# Mutational analysis of a minibinder against a Moraxella atlantae UPF0125 protein

Target, UPF0125 protein A9308_05405 (possibly a single domain): MLNQPCQNIAITLAFAPDRVTQLHERLSVPVGCTAAQALALSDWQVRYPWVTQCQIGVFGRKIDWQTPLQDGDRLEFYRPLMIDPMRKRQLKLVRKASKN

Starting minibinder, 78 residues: NLWLEFIDKAEEKGLVPDDPGAFETMTVTIFDSLKEEPKKTEKKIRKIVKEAFGENEEYRKIVDDLADLLIKIVLKNQ

Modelled complex:
């Protein structure tokens, strides 16, 4: 019943699957839990089956799926980003107008 | 859509590092935390931004600039 020594660590998961959705979840996972195992403990793969195709990282540092997580880690799933050409075009138009 | 405005303006100011997808994901906790704050003060917003990027060396020099940007955007849209 008691966890002594502590067998779990606290991590968070962060994922932006589209331009209007941000997911953030706190998990308690066993020491030694890998990134792959942490994802499996969530429902994110059910909701977004393509999440396994993302690059992943911890605080902006890329890791592989078999990397053991540490207490306090934020596991991040990096959506394959396609630059929005409409927003780039709008930004350029604003710069042109202000130059005059 | 504060998140998109923040991303666009950060890009305009040259504050987005080489990997925009990673940058977008790291900002998730910022906007999750902002939704939970009924009162969005400058001090609170700066703390949220600093925590989102942690001790990442690539962001260390620009985190205060990112916080200043977000503060401006949030206060403008209130």
């Amino acid at each position: 019943m008691l966890n002594q020594p502590c067998q779990n660590i606290a991590i968070t998961l962060a994922f932006a699957p589209d331009r209007v959705t941000q997911l953030h979840e706190r998990l308690s996972v066993p020491v030694g839990c890998t990134a792959a195992q942490a994802l499996a403990l969530s429902d994110w793969q059910v909701r977004y089956p393509w999440v396994t195709q993302c690059q992943i990282g911890v605080f902006g540092r890329k890791i592989d799926w078999q990397t053991p997580l540490q207490d306090g880690d934020r596991l991040e799933f990096y959506r394959p980003l396609m630059i929005d050409p409409m927003r780039k075009r709008q930004l350029k138009l604003v710069r042109k107008a202000s130059k005059n | 859509n504060l998140w998109l405005e923040f991303i666009d303006k950060a890009e305009e100011k040259g504050l987005v590092p080489d990997d925009p997808g990673a940058f977008e994901t790291m900002t998730v906790t910022i906007f999750d935390s902002l939704k939970e704050e009924p009162k969005k003060t400058e001090k609170k917003i700066r703390k949220i931004v600093k925590e989102a990027f942690g001790e990442n060396e690539e962001y260390r020099k620009i985190v205060d600039d990112l916080a200043d940007l977000l503060i401006k955007i949030v206060l403008k849209n209130q």

The site comprised target strands and their adjoining loops. Binder helix 2 lay across it, with Thr25 against target Ala14, Glu76 and Tyr78. Binder helix 1 met target Arg19, while binder Asn56, in a loop, hydrogen-bonded to the backbone of target Phe59.

All structures were computer models, and all binding effects were predicted from them rather than measured. Each variant was built on and compared with the template, the best design up to that point.

## 1. Glu24Lys + Val28Ala

The predicted effect of Glu24Lys + Val28Ala on affinity was strongly detrimental. In helix 2, Glu24 had formed a salt bridge with target Arg79, and Val28 had rested against target Ala14, Ala16 and Gln22. The variant could not be placed reliably. Charge repulsion and lost packing were both plausible causes, but were not separated.

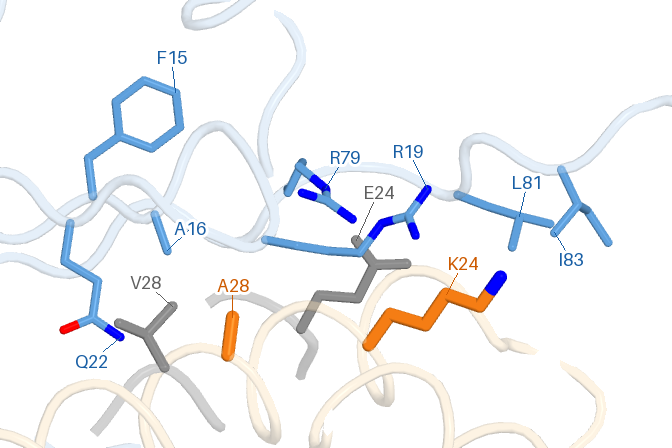
Glu24Lys + Val28Ala, with old side chains in gray, new ones in orange, and target residues including Ala16, Gln22 and Arg79 in blue. Dashes in these pictures mark polar contacts in a single prediction; a bond that most other predictions lack is treated as absent in the text.

## 2. Asp8Asn

Asp8Asn reduced predicted binding. Asp8, in helix 1, had made no persistent target contact, and the variant's binding mode was uncertain, so the contacts did not explain the cost of removing this charge.

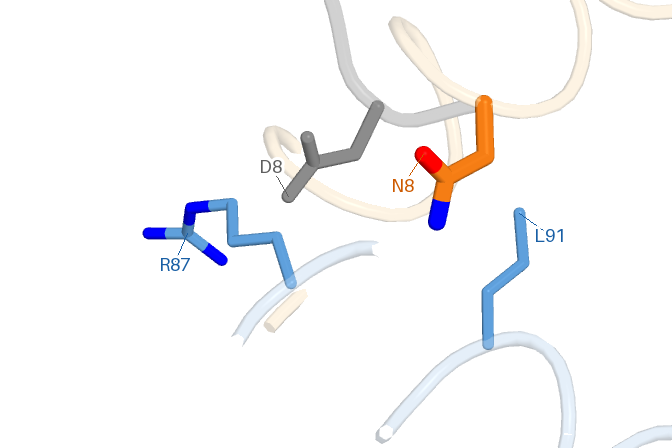
Asp8Asn superimposed on the template's pose, with target Arg87 and Leu91.

## 3. Ala22Arg

Relative to the template, the Ala22Arg variant was predicted to bind better. Alanine at this helix 2 position had touched only target Tyr78. Arginine kept that contact and also reached target Gly60, packing against it and hydrogen-bonding to its backbone. A long hydrogen-bond donor appeared to suit this loop, and the variant became the template.

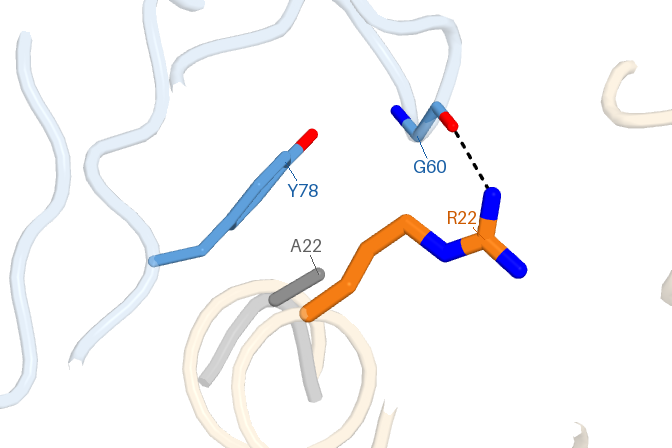
Ala22Arg with target Gly60 and Tyr78.

## 4. Met26Gln

The prediction for Met26Gln was much weaker binding. Met26, in helix 2, had lain against target Gly60, and no dependable complex emerged with glutamine. Glycine leaves its backbone open to close packing, which a flexible nonpolar side chain probably provided better than a polar amide.

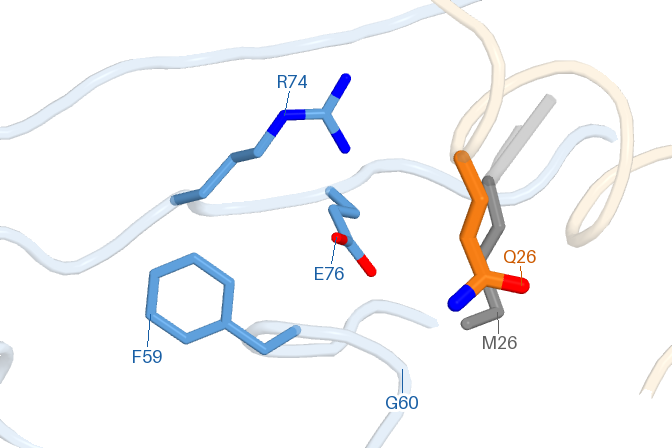
Met26Gln with target Phe59, Gly60, Arg74 and Glu76.

## 5. Thr27Ala

In the modelled complex, Thr27Ala was an affinity-enhancing change. Neither residue at this helix 2 position steadily contacted the target, although binder Trp3 exchanged its packing against target Arg19 for a hydrogen bond to that residue's backbone. The benefit may have been indirect, perhaps reflecting alanine's greater helix propensity. The mutation was carried forward.

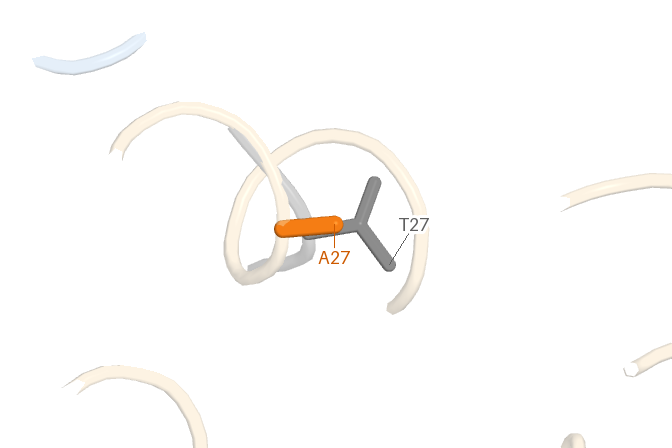
Thr27Ala, with no target residue near enough to be drawn.

## 6. Gly21Thr + Asp32Thr

The computed effect of Gly21Thr + Asp32Thr on affinity was beneficial. Early in helix 2, Gly21 had only grazed target Tyr78 and Arg79, whereas Thr21 hydrogen-bonded to the Arg79 backbone and packed against target Arg79 and Leu81. Further along, Asp32 gave up a hydrogen bond to target His24 and a salt bridge with target Arg26, leaving threonine resting on His24.

The added contacts at position 21 offered a possible explanation, but neither mutation was tested alone. Both entered the template.

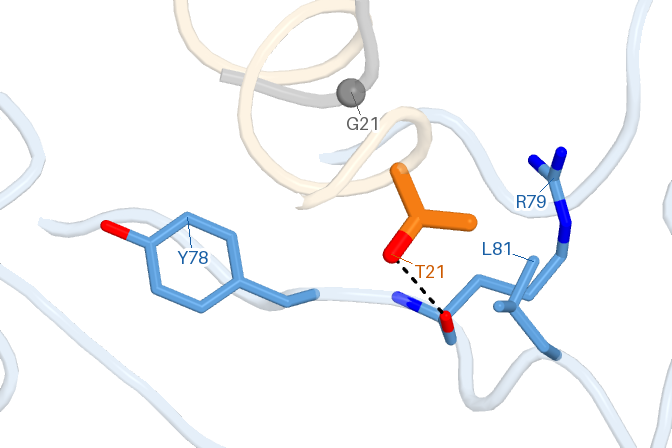
Gly21Thr with target Tyr78, Arg79 and Leu81.

## 7. Glu51Asn

Glu51Asn left predicted binding essentially as it was. In helix 3, marginal contact with target Arg74 gave way to a hydrogen bond from the binder backbone, an interaction that did not use the new side chain. The template retained Glu51.

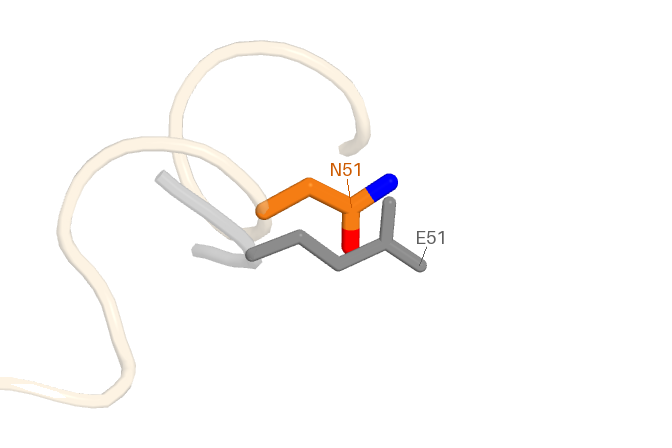
Glu51Asn, with no target residue within drawing distance.

## 8. Met26Gln + Glu55Ser

Compared with the template, Met26Gln + Glu55Ser was expected to bind far worse. Gln26 only brushed target Gly60 and Tyr78, and the shorter Ser55 lost the packing that loop residue Glu55 had made against target Phe59. The binder shifted, and its Asn56 no longer bonded to the Phe59 backbone. Because Met26Gln had been damaging alone, the contribution of Glu55Ser remained unclear.

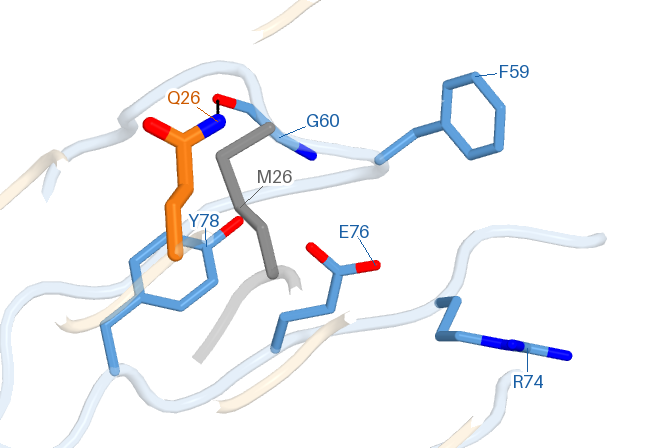
Met26Gln with target Phe59, Gly60, Arg74, Glu76 and Tyr78.

## 9. Met26Gln + Asn56Glu

For Met26Gln + Asn56Glu, the models indicated much weaker binding. The pair replaced both the methionine lying against target Gly60 and the asparagine bonded to the backbone of target Phe59 and Gly60. No reliable binding mode was found, and this variant could not distinguish any cost of Asn56Glu from that of Met26Gln.

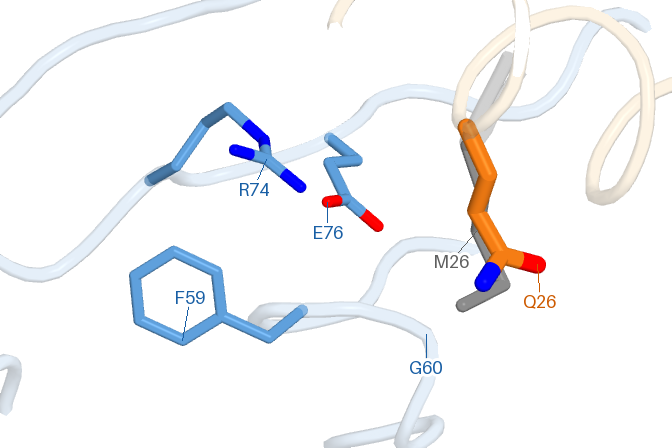
Met26Gln in the double mutant, with target Phe59, Gly60, Arg74 and Glu76.

## 10. Thr29Tyr + Lys40Pro

Thr29Tyr + Lys40Pro was roughly affinity-neutral in the modelled complex. In helix 2, Tyr29 preserved threonine's packing against target Arg74 but not its hydrogen bond. The backbone of binder Glu51 gained a bond to Arg74, possibly in compensation. Loop position 40 had no steady target contact before or after. Neither mutation was retained.

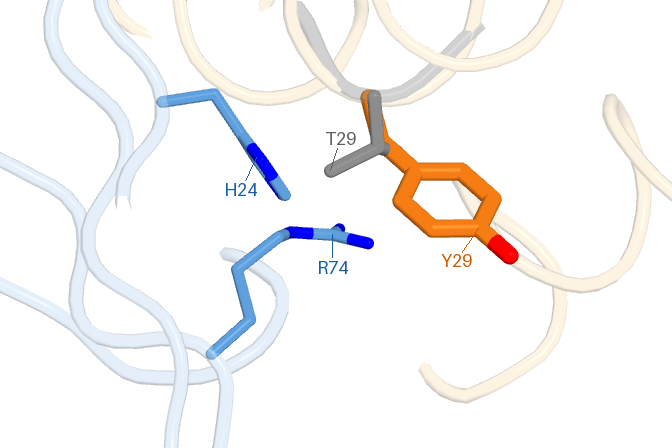
Thr29Tyr with target His24 and Arg74.

## 11. Asn56Glu

The expected effect of Asn56Glu alone on affinity was strongly detrimental. Asn56 had hydrogen-bonded to the backbone of target Phe59 and Gly60, and the variant had no well-defined placement. Glutamate is longer, is charged and cannot donate a side-chain hydrogen bond, so it probably could not replace the amide against this loop.

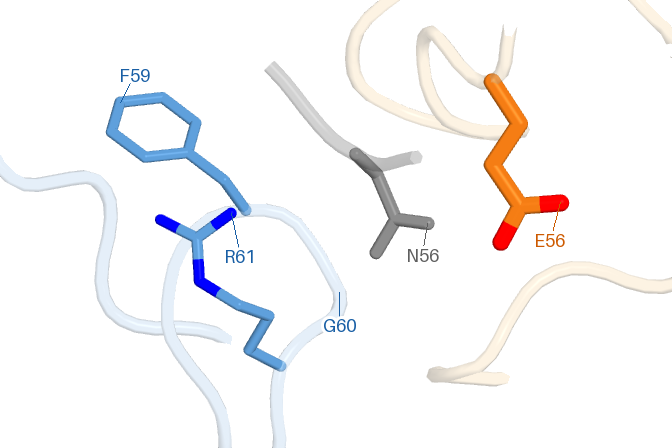
Asn56Glu superimposed on the template's pose, with target Phe59, Gly60 and Arg61.

## 12. Thr29Ile

Thr29Ile sharply reduced predicted binding. Isoleucine packed against target Ala14, Arg74 and Glu76 but lost the hydrogen bond to Arg74. Binder Arg22 stopped packing against target Gly60, and binder Met26 reached Glu76. Around target Arg19, binder Trp3 traded its hydrogen bond for packing, Leu4 lost contact and Glu11 gained a salt bridge.

The missing bond to Arg74 was unlikely to be the whole cause, since the tolerated Tyr29 also lacked it. A branched hydrocarbon beside the charged Glu76 may instead have disturbed the seating of the helix.

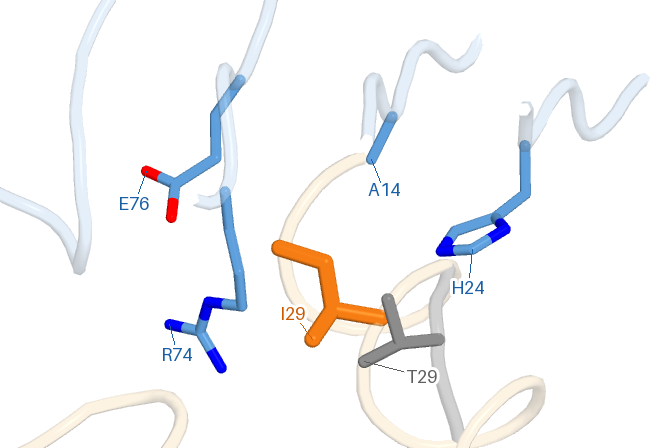
Thr29Ile with target Ala14, His24, Arg74 and Glu76.

## 13. Asp19Glu + Thr29Tyr

The Asp19Glu + Thr29Tyr variant was predicted to bind about as well as the template. Loop residue Asp19 had scarcely reached target Lys62, whereas the longer glutamate formed a salt bridge with it. Tyr29 again packed against target Arg74 without a hydrogen bond, and binder Trp3 gained contact with target Ala16. These changes may have been small or offsetting, and the template was unchanged.

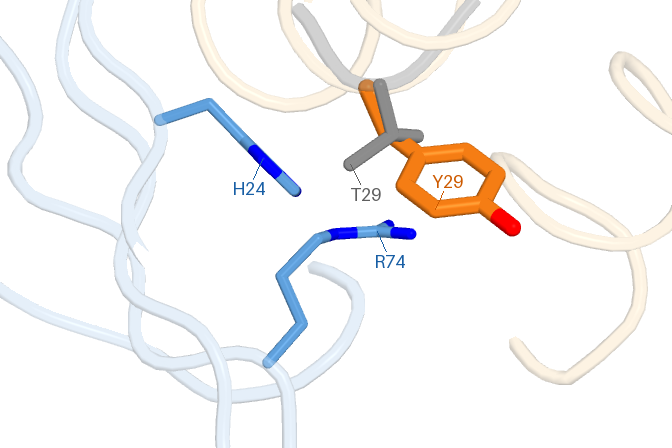
Thr29Tyr in this double mutant, with target His24 and Arg74.

## 14. Thr25Val + Met26Arg

The prediction for Thr25Val + Met26Arg was far poorer binding. Valine kept threonine's packing against target Ala14, Glu76 and Tyr78 but, lacking a hydroxyl, lost the hydrogen bond to the backbone of target Phe77. Binder Arg26 made only glancing contact with target Gly60.

Binder Phe31 and Glu55 also lost their packing against target Gln22 and Phe59, respectively, and binder Ala52 lost its backbone bond to target Arg74. Either mutation, or both, could have been responsible.

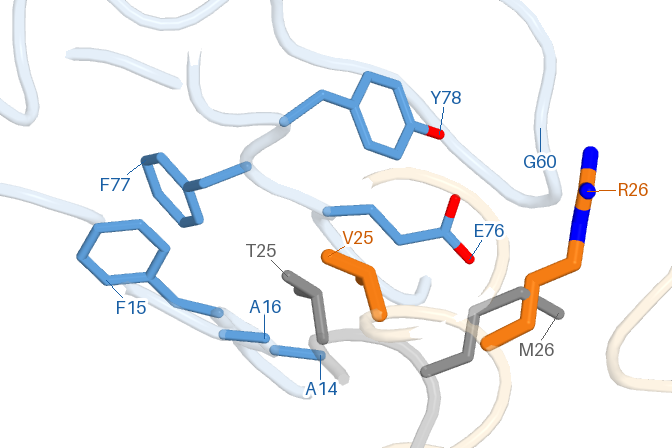
Thr25Val + Met26Arg with target residues including Ala14, Gly60, Glu76, Phe77 and Tyr78.

## 15. Thr32Gln

Thr32Gln was computed to be a strongly affinity-reducing change. Thr32 had rested against target His24, and the variant yielded no trustworthy pose. Since both aspartate and threonine had been accommodated here, glutamine may have been too long.

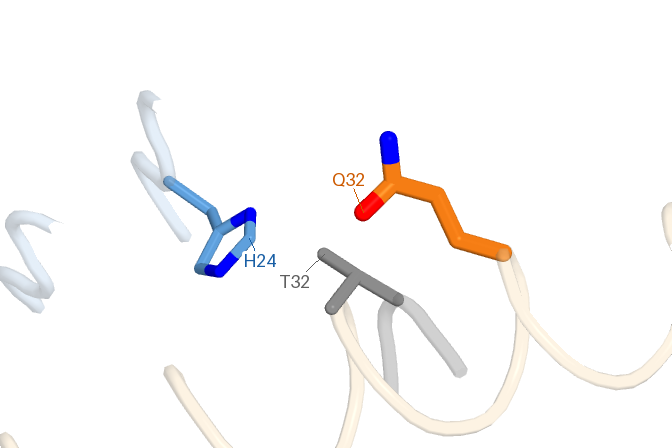
Thr32Gln superimposed on the template's pose, with target His24.

## 16. Thr21Tyr + Arg22Pro

The predicted effect of Thr21Tyr + Arg22Pro on affinity was detrimental. Tyr21 lay along target Arg79, Pro80 and Leu81 and bonded to the backbone of target Asp84 instead of Arg79. Pro22 kept contact with target Tyr78 but lost arginine's packing and hydrogen bond at target Gly60, while binder Trp3 gained contact with target Ala16. The new contacts apparently did not offset the losses, although the mutations were not separated.

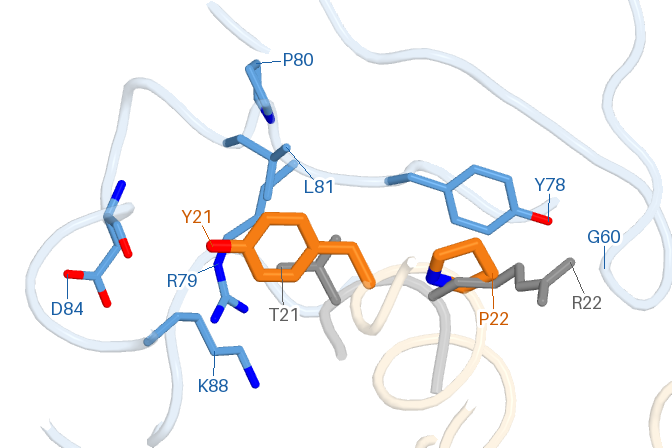
Thr21Tyr + Arg22Pro with target residues including Gly60, Tyr78, Arg79, Leu81 and Asp84.

## 17. Val28Lys

Val28Lys greatly reduced predicted binding. Valine had sat against target Ala14 and Gln22, and the variant could not be positioned with confidence. A long, charged side chain was probably difficult to accommodate on this closely packed patch.

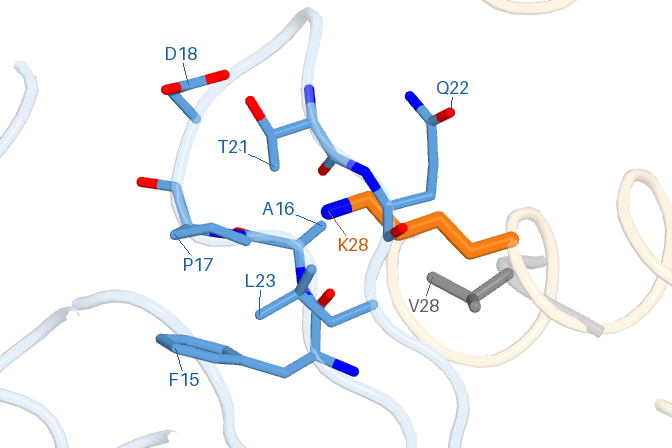
Val28Lys superimposed on the template's pose, with target residues including Phe15, Ala16 and Gln22.

## Final design and target preferences

The best design was variant 6, which carried Gly21Thr + Ala22Arg + Thr27Ala + Asp32Thr. Its interface was modelled with confidence, and it was predicted to bind far better than the starting design.

Final sequence: NLWLEFIDKAEEKGLVPDDPTRFETMAVTIFTSLKEEPKKTEKKIRKIVKEAFGENEEYRKIVDDLADLLIKIVLKNQ

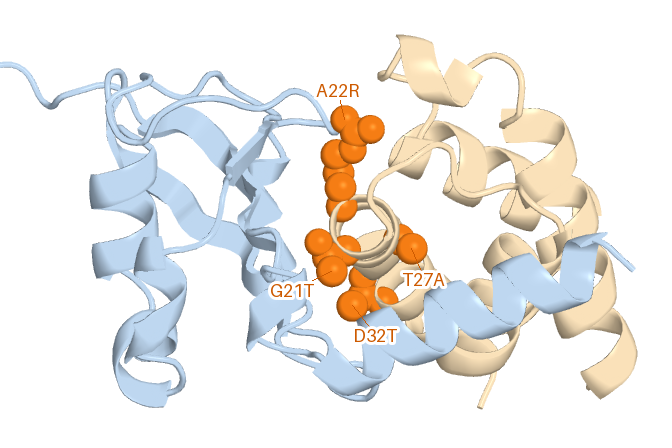
The final complex, with the target in pale blue, the binder in pale orange, and side chains that differ from the start as orange spheres.

The predictions favored a binder that combined close helical packing with hydrogen bonds to the target backbone. Binder Thr21 and Thr25 supplied small hydroxyl-bearing side chains at target Arg79 and Phe77, while binder Arg22 and Asn56 supplied a long donor and a short amide at the target's Phe59–Gly60 loop. The models also preferred nonpolar methionine at binder position 26, compact valine at 28, a short residue such as threonine at 32, and alanine at the noncontacting position 27. Position 29 accepted threonine or, in double mutants, tyrosine. Acidic binder residues Asp8 and Glu24 paired with target Arg19 in the final model, and Glu24 also paired with target Arg79.

The predictions disfavored glutamine at binder positions 26 and 32, lysine at 28, isoleucine at 29, glutamate at 56 and asparagine at 8. Lys24, Val25, Arg26, Ser55, Tyr21 and Pro22 appeared only in unfavorable pairs, so the evidence against each was weaker. Variants that added contacts through binder positions 19 or 51 brought no clear predicted gain.